Side-chain changes in a minibinder directed at archaeal SRP19

A surface that mixes arginine and lysine with exposed tyrosine and proline asks two things of a binder: polar partners for flexible, positively charged groups, and nonpolar cover for the rings beside them. The site considered here, on the SRP19 subunit of the signal recognition particle from a Thermoplasmata archaeon, posed this problem to a 94-residue minibinder. All structures and binding effects below were predicted by computation, and none was measured.

Target sequence: MPDHLYVYPTYLERGASRQDGRRIPATLALENASHEEIEAAARRLGFTATDEPNKQYPRTAFDSAGRVKIQKPPSMPKTRVLRALAEEIRRGRGRSGKP

Starting binder: SKIKKLLEKIKELLKEEKKKGFKSYSIEYKEKKGKIIYYEIFVDGKKIMEVYENFTLEDLEYYLKDMIDFYLEELENEEEYKKEDKEDEELKNQ

Initially, the binder's second helix supplied most of the interface. Its Tyr62, Tyr63 and Phe70 lay against target tyrosines, while its Asp66, Asp69, Glu73 and Glu74 faced the region around target Lys78, Arg18 and Arg23. Each mutant was made from, and compared with, the best design at that point, called the parent sequence. Mutated positions always belong to the binder.

(1) Introduced together, aspartate in place of Glu50 and leucine in place of Glu84 were a neutral change for predicted binding. The shorter acid at position 50, on the third strand, lost the salt bridge to target Arg59, and Leu84, on the third helix, gave up contact with target Pro25. Neither interaction appeared essential, and the parent sequence was kept.

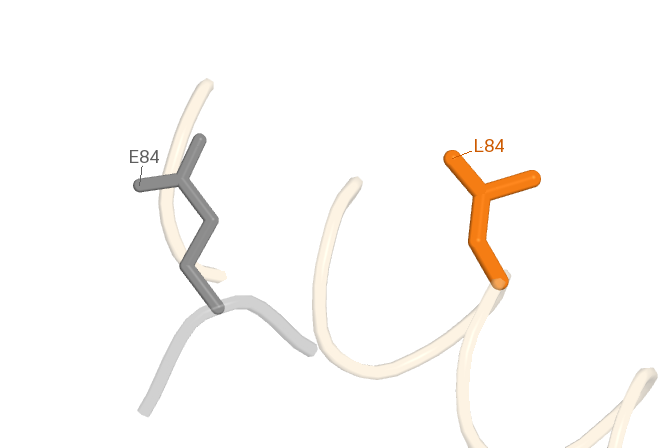
Leucine (orange) in place of Glu84 (gray), with the old binder laid onto the new pose; target residues, blue in other close-ups, were too distant to draw. Here and below, any dashes link polar atoms that lie close in one sampled model; the discussion ignores those that don't recur across predictions.

(2) For leucine in place of Phe70, aspartate in place of Glu74, proline in place of Glu80 and phenylalanine in place of Tyr81, predicted binding was lower. The mutant could not be placed reliably on the target. Phe70 had rested among target Tyr11, Arg23, Lys78, Thr79 and Leu82, a space leucine might fill poorly, and proline might disturb the third helix, but no single cause was isolated.

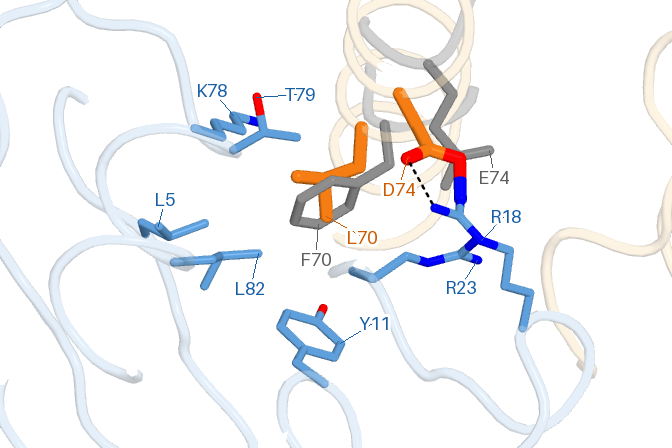
Leucine in place of Phe70 and aspartate in place of Glu74, with target Tyr11, Arg18, Arg23, Lys78 and Leu82.

(3) With threonine in place of Glu74, the binder was expected to underperform the parent sequence. The glutamate had formed salt bridges with target Arg18 and Arg23, and without it the binding geometry became uncertain. At this stage the binder probably relied on that charge pairing to engage the arginines.

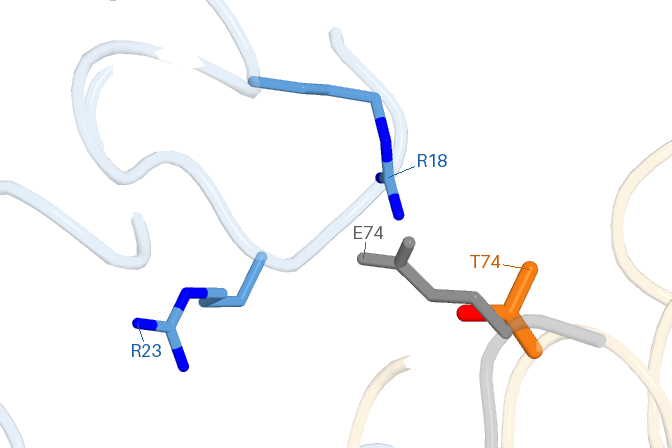
Threonine in place of Glu74, with target Arg18 and Arg23.

(4) Swapping in tryptophan in place of Glu84 left modelled binding much like that of the parent sequence. The large indole extended contact from target Pro25 to Arg18, Arg23 and Ile24, and binder Asp88 paired with target Arg22. Losses elsewhere, including the hydrogen bond from binder Tyr62 to the backbone of target Tyr6, may have offset these gains. The mutant was set aside.

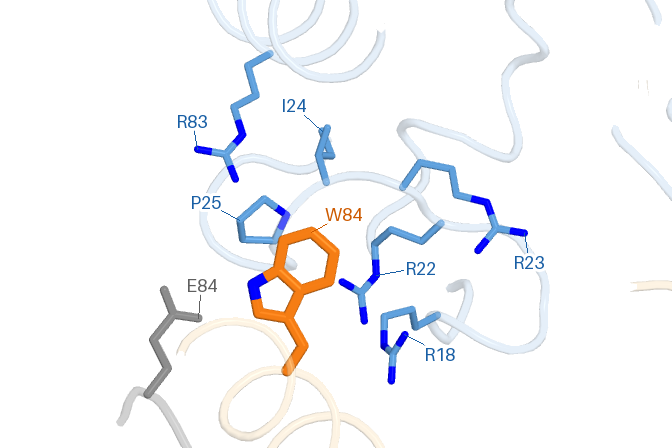
Tryptophan in place of Glu84, with target Arg18, Arg23, Ile24 and Pro25 and the old binder laid onto the new pose.

(5) In this binder, arginine in place of Glu50 with tryptophan in place of Tyr62 was predicted to be neutral for binding. Arg50 put a positive charge beside target Arg59, where there had been a salt bridge. Trp62 lay against target His4 and Tyr6 but lacked the tyrosine's hydrogen bond to the backbone. Broader packing may have balanced the repulsion, and neither mutation was retained.

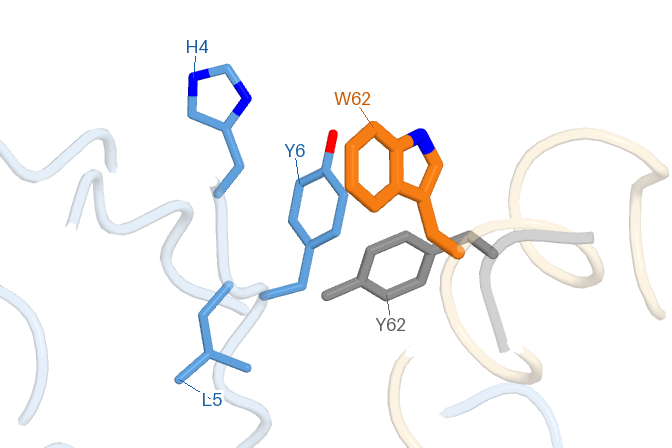
Tryptophan in place of Tyr62, with target His4, Leu5 and Tyr6.

(6) For leucine in place of Phe55, threonine in place of Glu73, arginine in place of Glu74 and aspartate in place of Glu84, computed binding fell. No dependable arrangement of the complex emerged. Reversing the charge that faced target Arg18 and Arg23 was a plausible cause, although the other mutations altered residues that had touched target Pro58, Thr79 and Pro25.

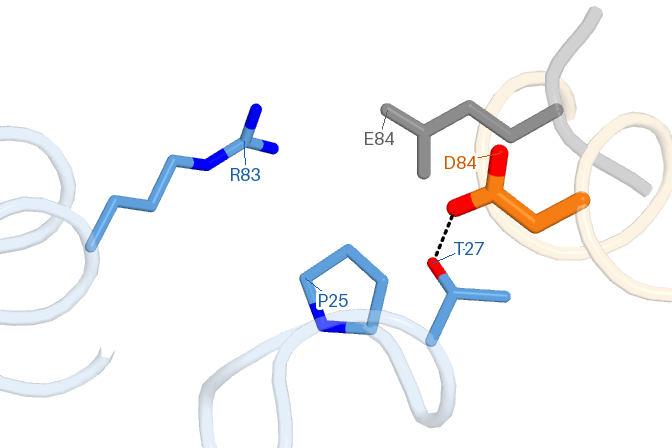
Aspartate in place of Glu84, with target Pro25, Thr27 and Arg83.

(7) With glutamine in place of Met67, the binder was predicted to track the parent sequence closely. The methionine, on the second helix, had only grazed target Tyr11, Arg23 and Tyr57, whereas the amide formed a hydrogen bond to that arginine. The added bond brought no evident advantage, and the starting design remained the parent sequence.

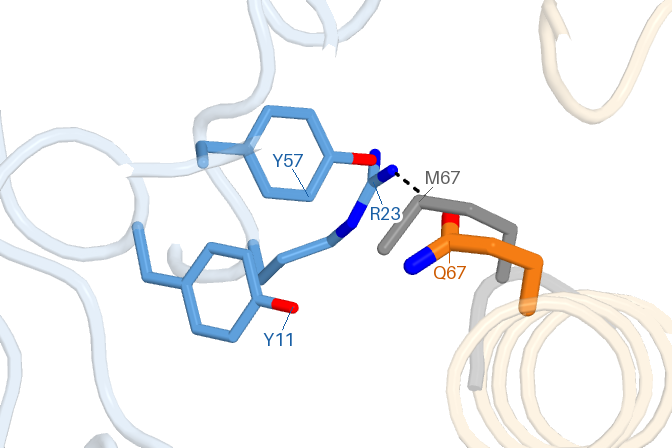
Glutamine in place of Met67, with target Tyr11, Arg23 and Tyr57.

(8) Given histidine in place of Tyr63 and arginine in place of Glu73, the binder ended up about level with the parent sequence in predicted binding. His63 preserved a hydrogen bond to target Tyr8, while Arg73 lost the glutamate's hydrogen bonds to target Lys78 and Thr79. The binder shifted, gaining a backbone hydrogen bond to target Pro58 and a salt bridge to target Lys55, which perhaps compensated. The mutant was not adopted.

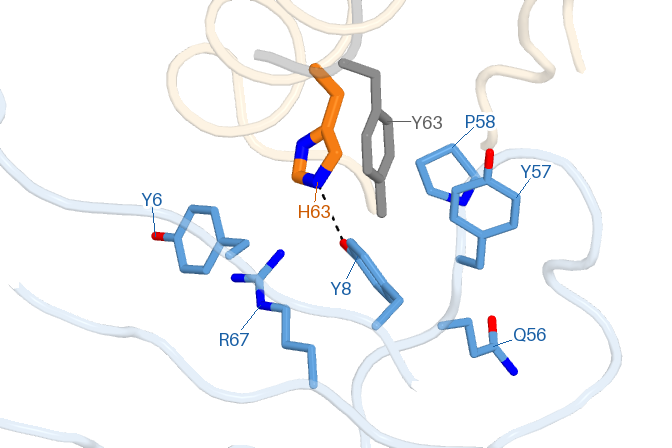
Histidine in place of Tyr63, with target Tyr6, Tyr8, Tyr57 and Pro58.

(9) Introduced as a set, arginine in place of Tyr29, asparagine in place of Tyr62, phenylalanine in place of Tyr63 and leucine in place of Met67 improved predicted binding. Phe63 still lay against target Tyr8, Tyr57 and Pro58, and Asn62 against target Tyr6, but both positions lost their hydrogen bonds. Leu67 merely brushed target Arg23, and position 29 had no lasting target contact before or after. These contacts did not explain the gain. The mutant became the parent sequence.

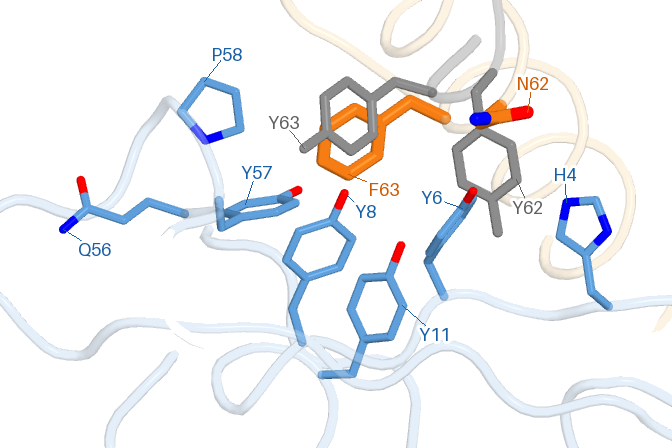
Phenylalanine in place of Tyr63 and asparagine in place of Tyr62, with target Tyr6, Tyr8, Tyr57 and Pro58.

(10) For glutamine in place of Glu73, modelled binding was lower. The amide kept hydrogen bonds to the backbone of target Lys78 and Thr79 but lost the one to the threonine side chain. Backbone NH groups at the start of a helix generally favor a negative partner, so the carboxylate probably suited this spot better than its neutral counterpart.

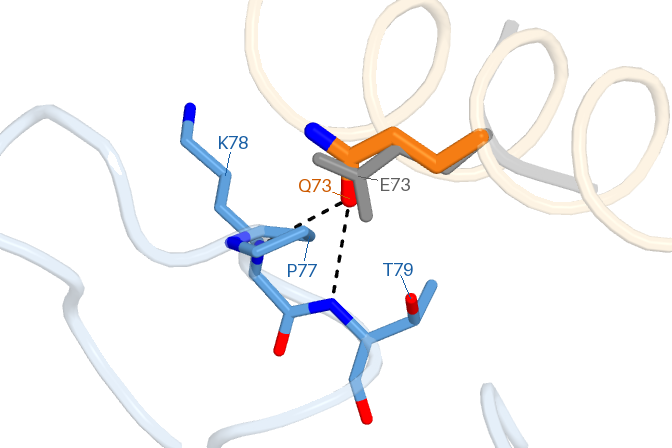
Glutamine in place of Glu73, with target Pro77, Lys78 and Thr79.

(11) Carrying arginine in place of Glu73, the binder was expected to fall far short of the parent sequence. Its position on the target could not be settled. Arginine cannot accept the hydrogen bonds that glutamate had, and it might repel target Lys78. The same mutation had been tolerated alongside His63 in the shifted complex of mutant 8, so its cost apparently depended on the surrounding sequence.

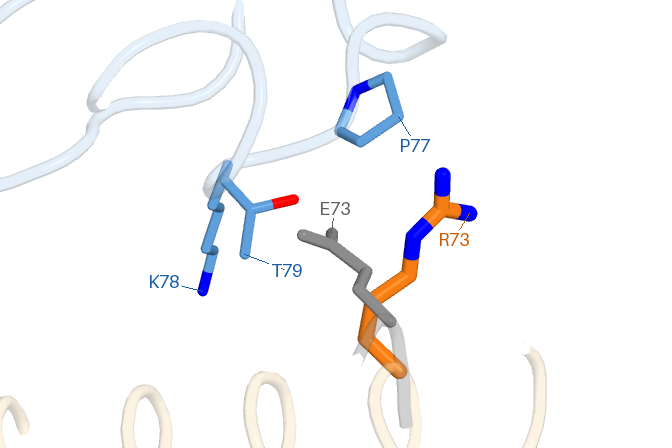
Arginine in place of Glu73, with target Pro77, Lys78 and Thr79.

(12) Swapping in glutamine in place of Leu67 gave a stronger predicted binder. Marginal contact with target Arg23 gave way to hydrogen bonds with target Tyr11 and Arg23. The binder also moved, and the backbone of its third strand bonded to target Gln19, Pro58 and Arg59. Because glutamine had been neutral in mutant 7, its benefit may have depended on the residue it replaced or on the altered neighbors. Gln67 was carried forward.

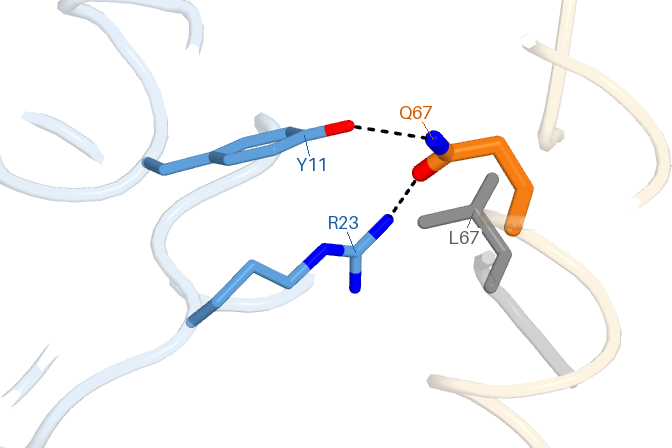
Glutamine in place of Leu67, with target Tyr11 and Arg23.

(13) Together, methionine in place of Leu60 and asparagine in place of Asp66 were a large setback for computed binding. Asn66 exchanged the salt bridge with target Lys78 for hydrogen bonds to that lysine and the backbone of target Tyr6, and position 60 lost a faint contact with target Pro58. The binder shifted and shed the new backbone bonds of its third strand. Loss of the charge was a likely contributor, though it was not tested alone.

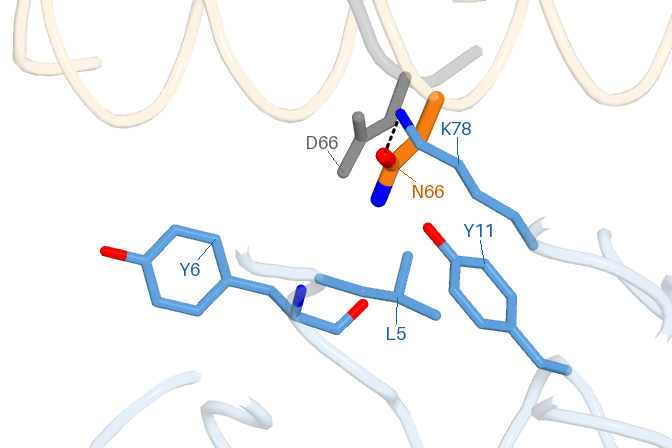
Asparagine in place of Asp66, with target Tyr6, Tyr11 and Lys78.

(14) For glutamate in place of Lys5 and tryptophan in place of Glu84, predicted binding was higher. Trp84 gave up a salt bridge to target Arg83 but spread across target Arg18, Arg23, Ile24 and Pro25, and binder Asp88 paired with target Arg22. Position 5 stayed clear of the target, although its charge reversal might favor a basic partner. An indole suits arginine and proline surfaces, yet it had been neutral alone in mutant 4, so neither mutation could take sole credit. Both were retained.

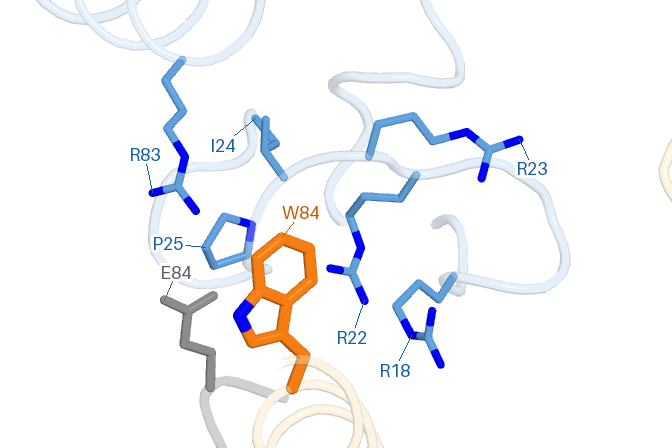
Tryptophan in place of Glu84, with target Arg18, Arg22, Arg23, Ile24, Pro25 and Arg83.

(15) With tyrosine in place of Lys32, isoleucine in place of Met49, aspartate in place of Phe63 and threonine in place of Glu74, the binder was predicted to trail the parent sequence by a wide margin. Tyr32 kept contact with target Phe62, Ile49 settled against target Pro58, and Thr74 lost the salt bridges to target Arg18 and Arg23. Asp63 hydrogen-bonded to target Tyr8 but put a charge among rings that phenylalanine had covered. The cost of stripping water from that carboxylate may have contributed.

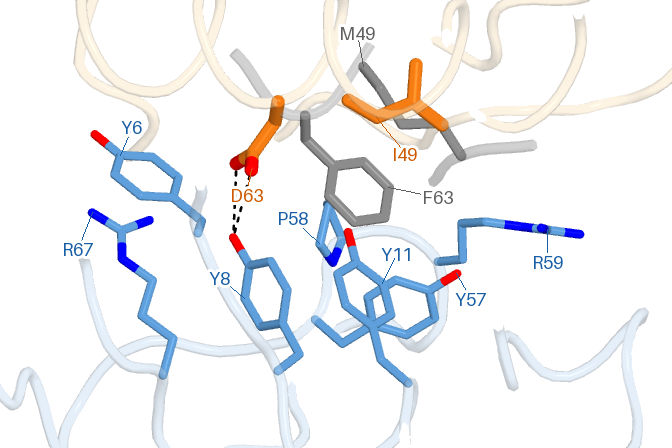
Aspartate in place of Phe63 and isoleucine in place of Met49, with target Tyr8, Tyr57, Pro58 and Arg59.

(16) Given leucine in place of Tyr38 and threonine in place of Glu74, the binder ended up stronger in the predictions. Leu38 came lightly against target Phe62, and Thr74 traded its salt bridges for slight contact with target Arg18. Elsewhere, binder Glu50 bonded to the backbone of target Ala61, binder Phe55 met target Tyr57, and binder Asp66 bonded to target Tyr11. In contrast to mutant 3, Trp84 now covered the target arginines, which may have made the glutamate dispensable. Both mutations entered the parent sequence.

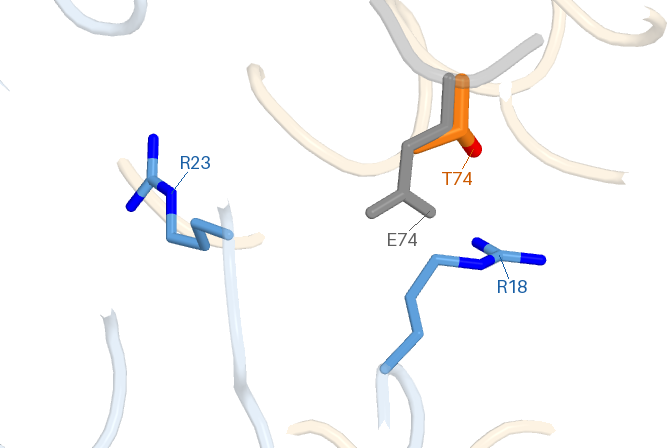
Threonine in place of Glu74, with target Arg18 and Arg23.

(17) Introduced into this binder, arginine in place of Lys47 and lysine in place of Phe63 were a severe setback for predicted binding. Arg47 engaged target Gln19 but lost the backbone bond to target Arg59, and the binder shifted. Of the phenylalanine's partners, target Tyr8, Tyr57, Pro58 and Arg59, Lys63 kept only Tyr57. Taken with mutant 15, this suggested that neither charge suited position 63, although both mutants carried other changes.

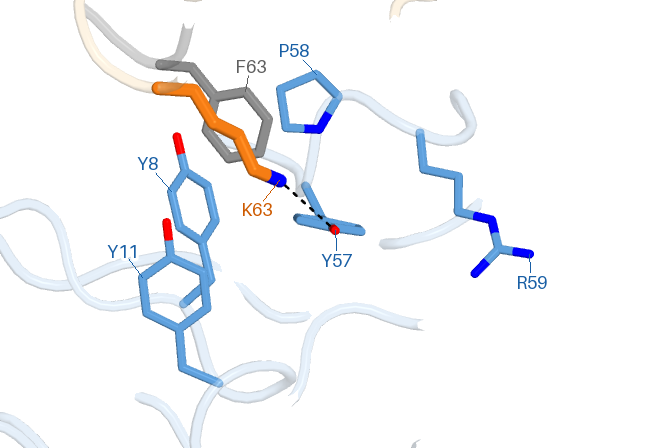
Lysine in place of Phe63, with target Tyr8, Tyr57, Pro58 and Arg59.

(18) For tryptophan in place of Tyr81, modelled binding was far lower. Either ring lay against target Arg18, but in the mutant binder Trp84 lost its contact with that arginine, and binder Gln67 bonded to target Arg23 instead of Arg59. The bulkier ring may have crowded Trp84, one helical turn away, though the contacts did not fully account for so large a drop.

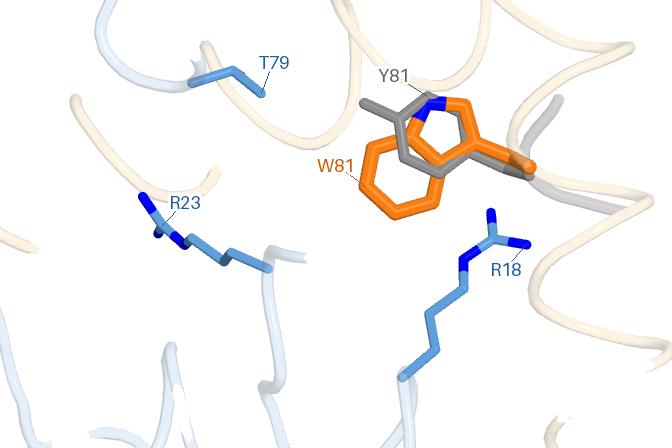
Tryptophan in place of Tyr81, with target Arg18, Arg23 and Thr79.

(19) With serine in place of Asn62 and aspartate in place of Glu87, the binder was expected to perform much like the parent sequence. Both shorter side chains drew back, Ser62 to the fringe of target Tyr6 and Asp87 out of a glancing contact with target Ala26. These contacts seemed to matter little, and the parent sequence stood.

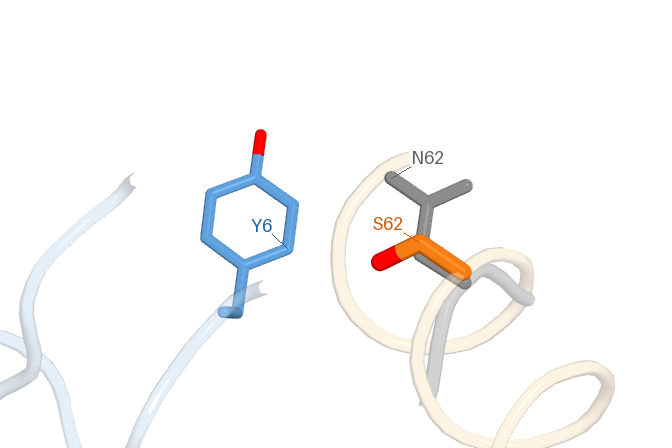
Serine in place of Asn62, with target Tyr6.

The best design overall was mutant 16, predicted to bind far better than the start and with a confidently modelled interface. It had acquired Glu5, Arg29, Leu38, Asn62, Phe63, Gln67, Thr74 and Trp84.

Final binder: SKIKELLEKIKELLKEEKKKGFKSYSIERKEKKGKIILYEIFVDGKKIMEVYENFTLEDLENFLKDQIDFYLETLENEEEYKKWDKEDEELKNQ

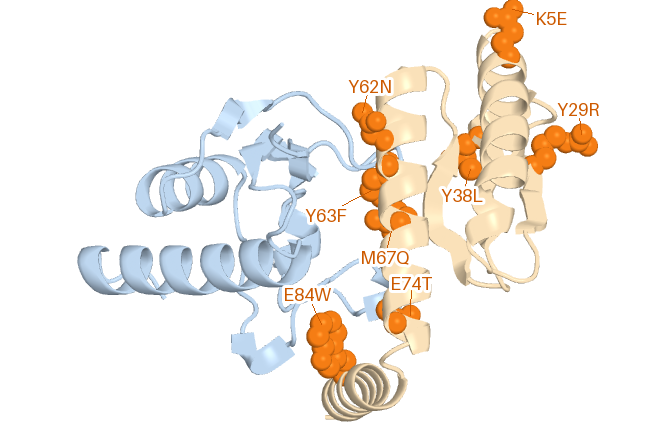
The final complex, with the target pale blue, the binder pale orange and side chains that differ from the start shown as orange spheres.

Against this target, the predictions favored aromatic packing flanked by acids. Binder Phe55 and Phe63 covered the patch around target Tyr57 and Pro58, beside backbone hydrogen bonds from binder positions 47 and 50. Binder Phe70, Tyr81 and Trp84 lay over the region of target Arg18 and Arg23, and an amide at position 67 bonded to target Tyr11 and Arg59. Among the binder's acids, Asp66 paired with target Arg23 and Lys78, Asp59 with target Lys55 and Arg67, Asp85 with target Arg18, and Asp88 with target Arg22. Position 62 accepted side chains of varied size.

The predictions argued against tryptophan at binder position 81 and, on the evidence of combined mutations, against a charge at 63 or a neutral replacement for Asp66. Glutamate was preferred at 73 whenever that position alone was changed, although it was not among the final design's main contacts. Removing Glu74 was favorable only alongside Leu38, in a binder that already had Trp84 on the target arginines and kept its ring at position 63.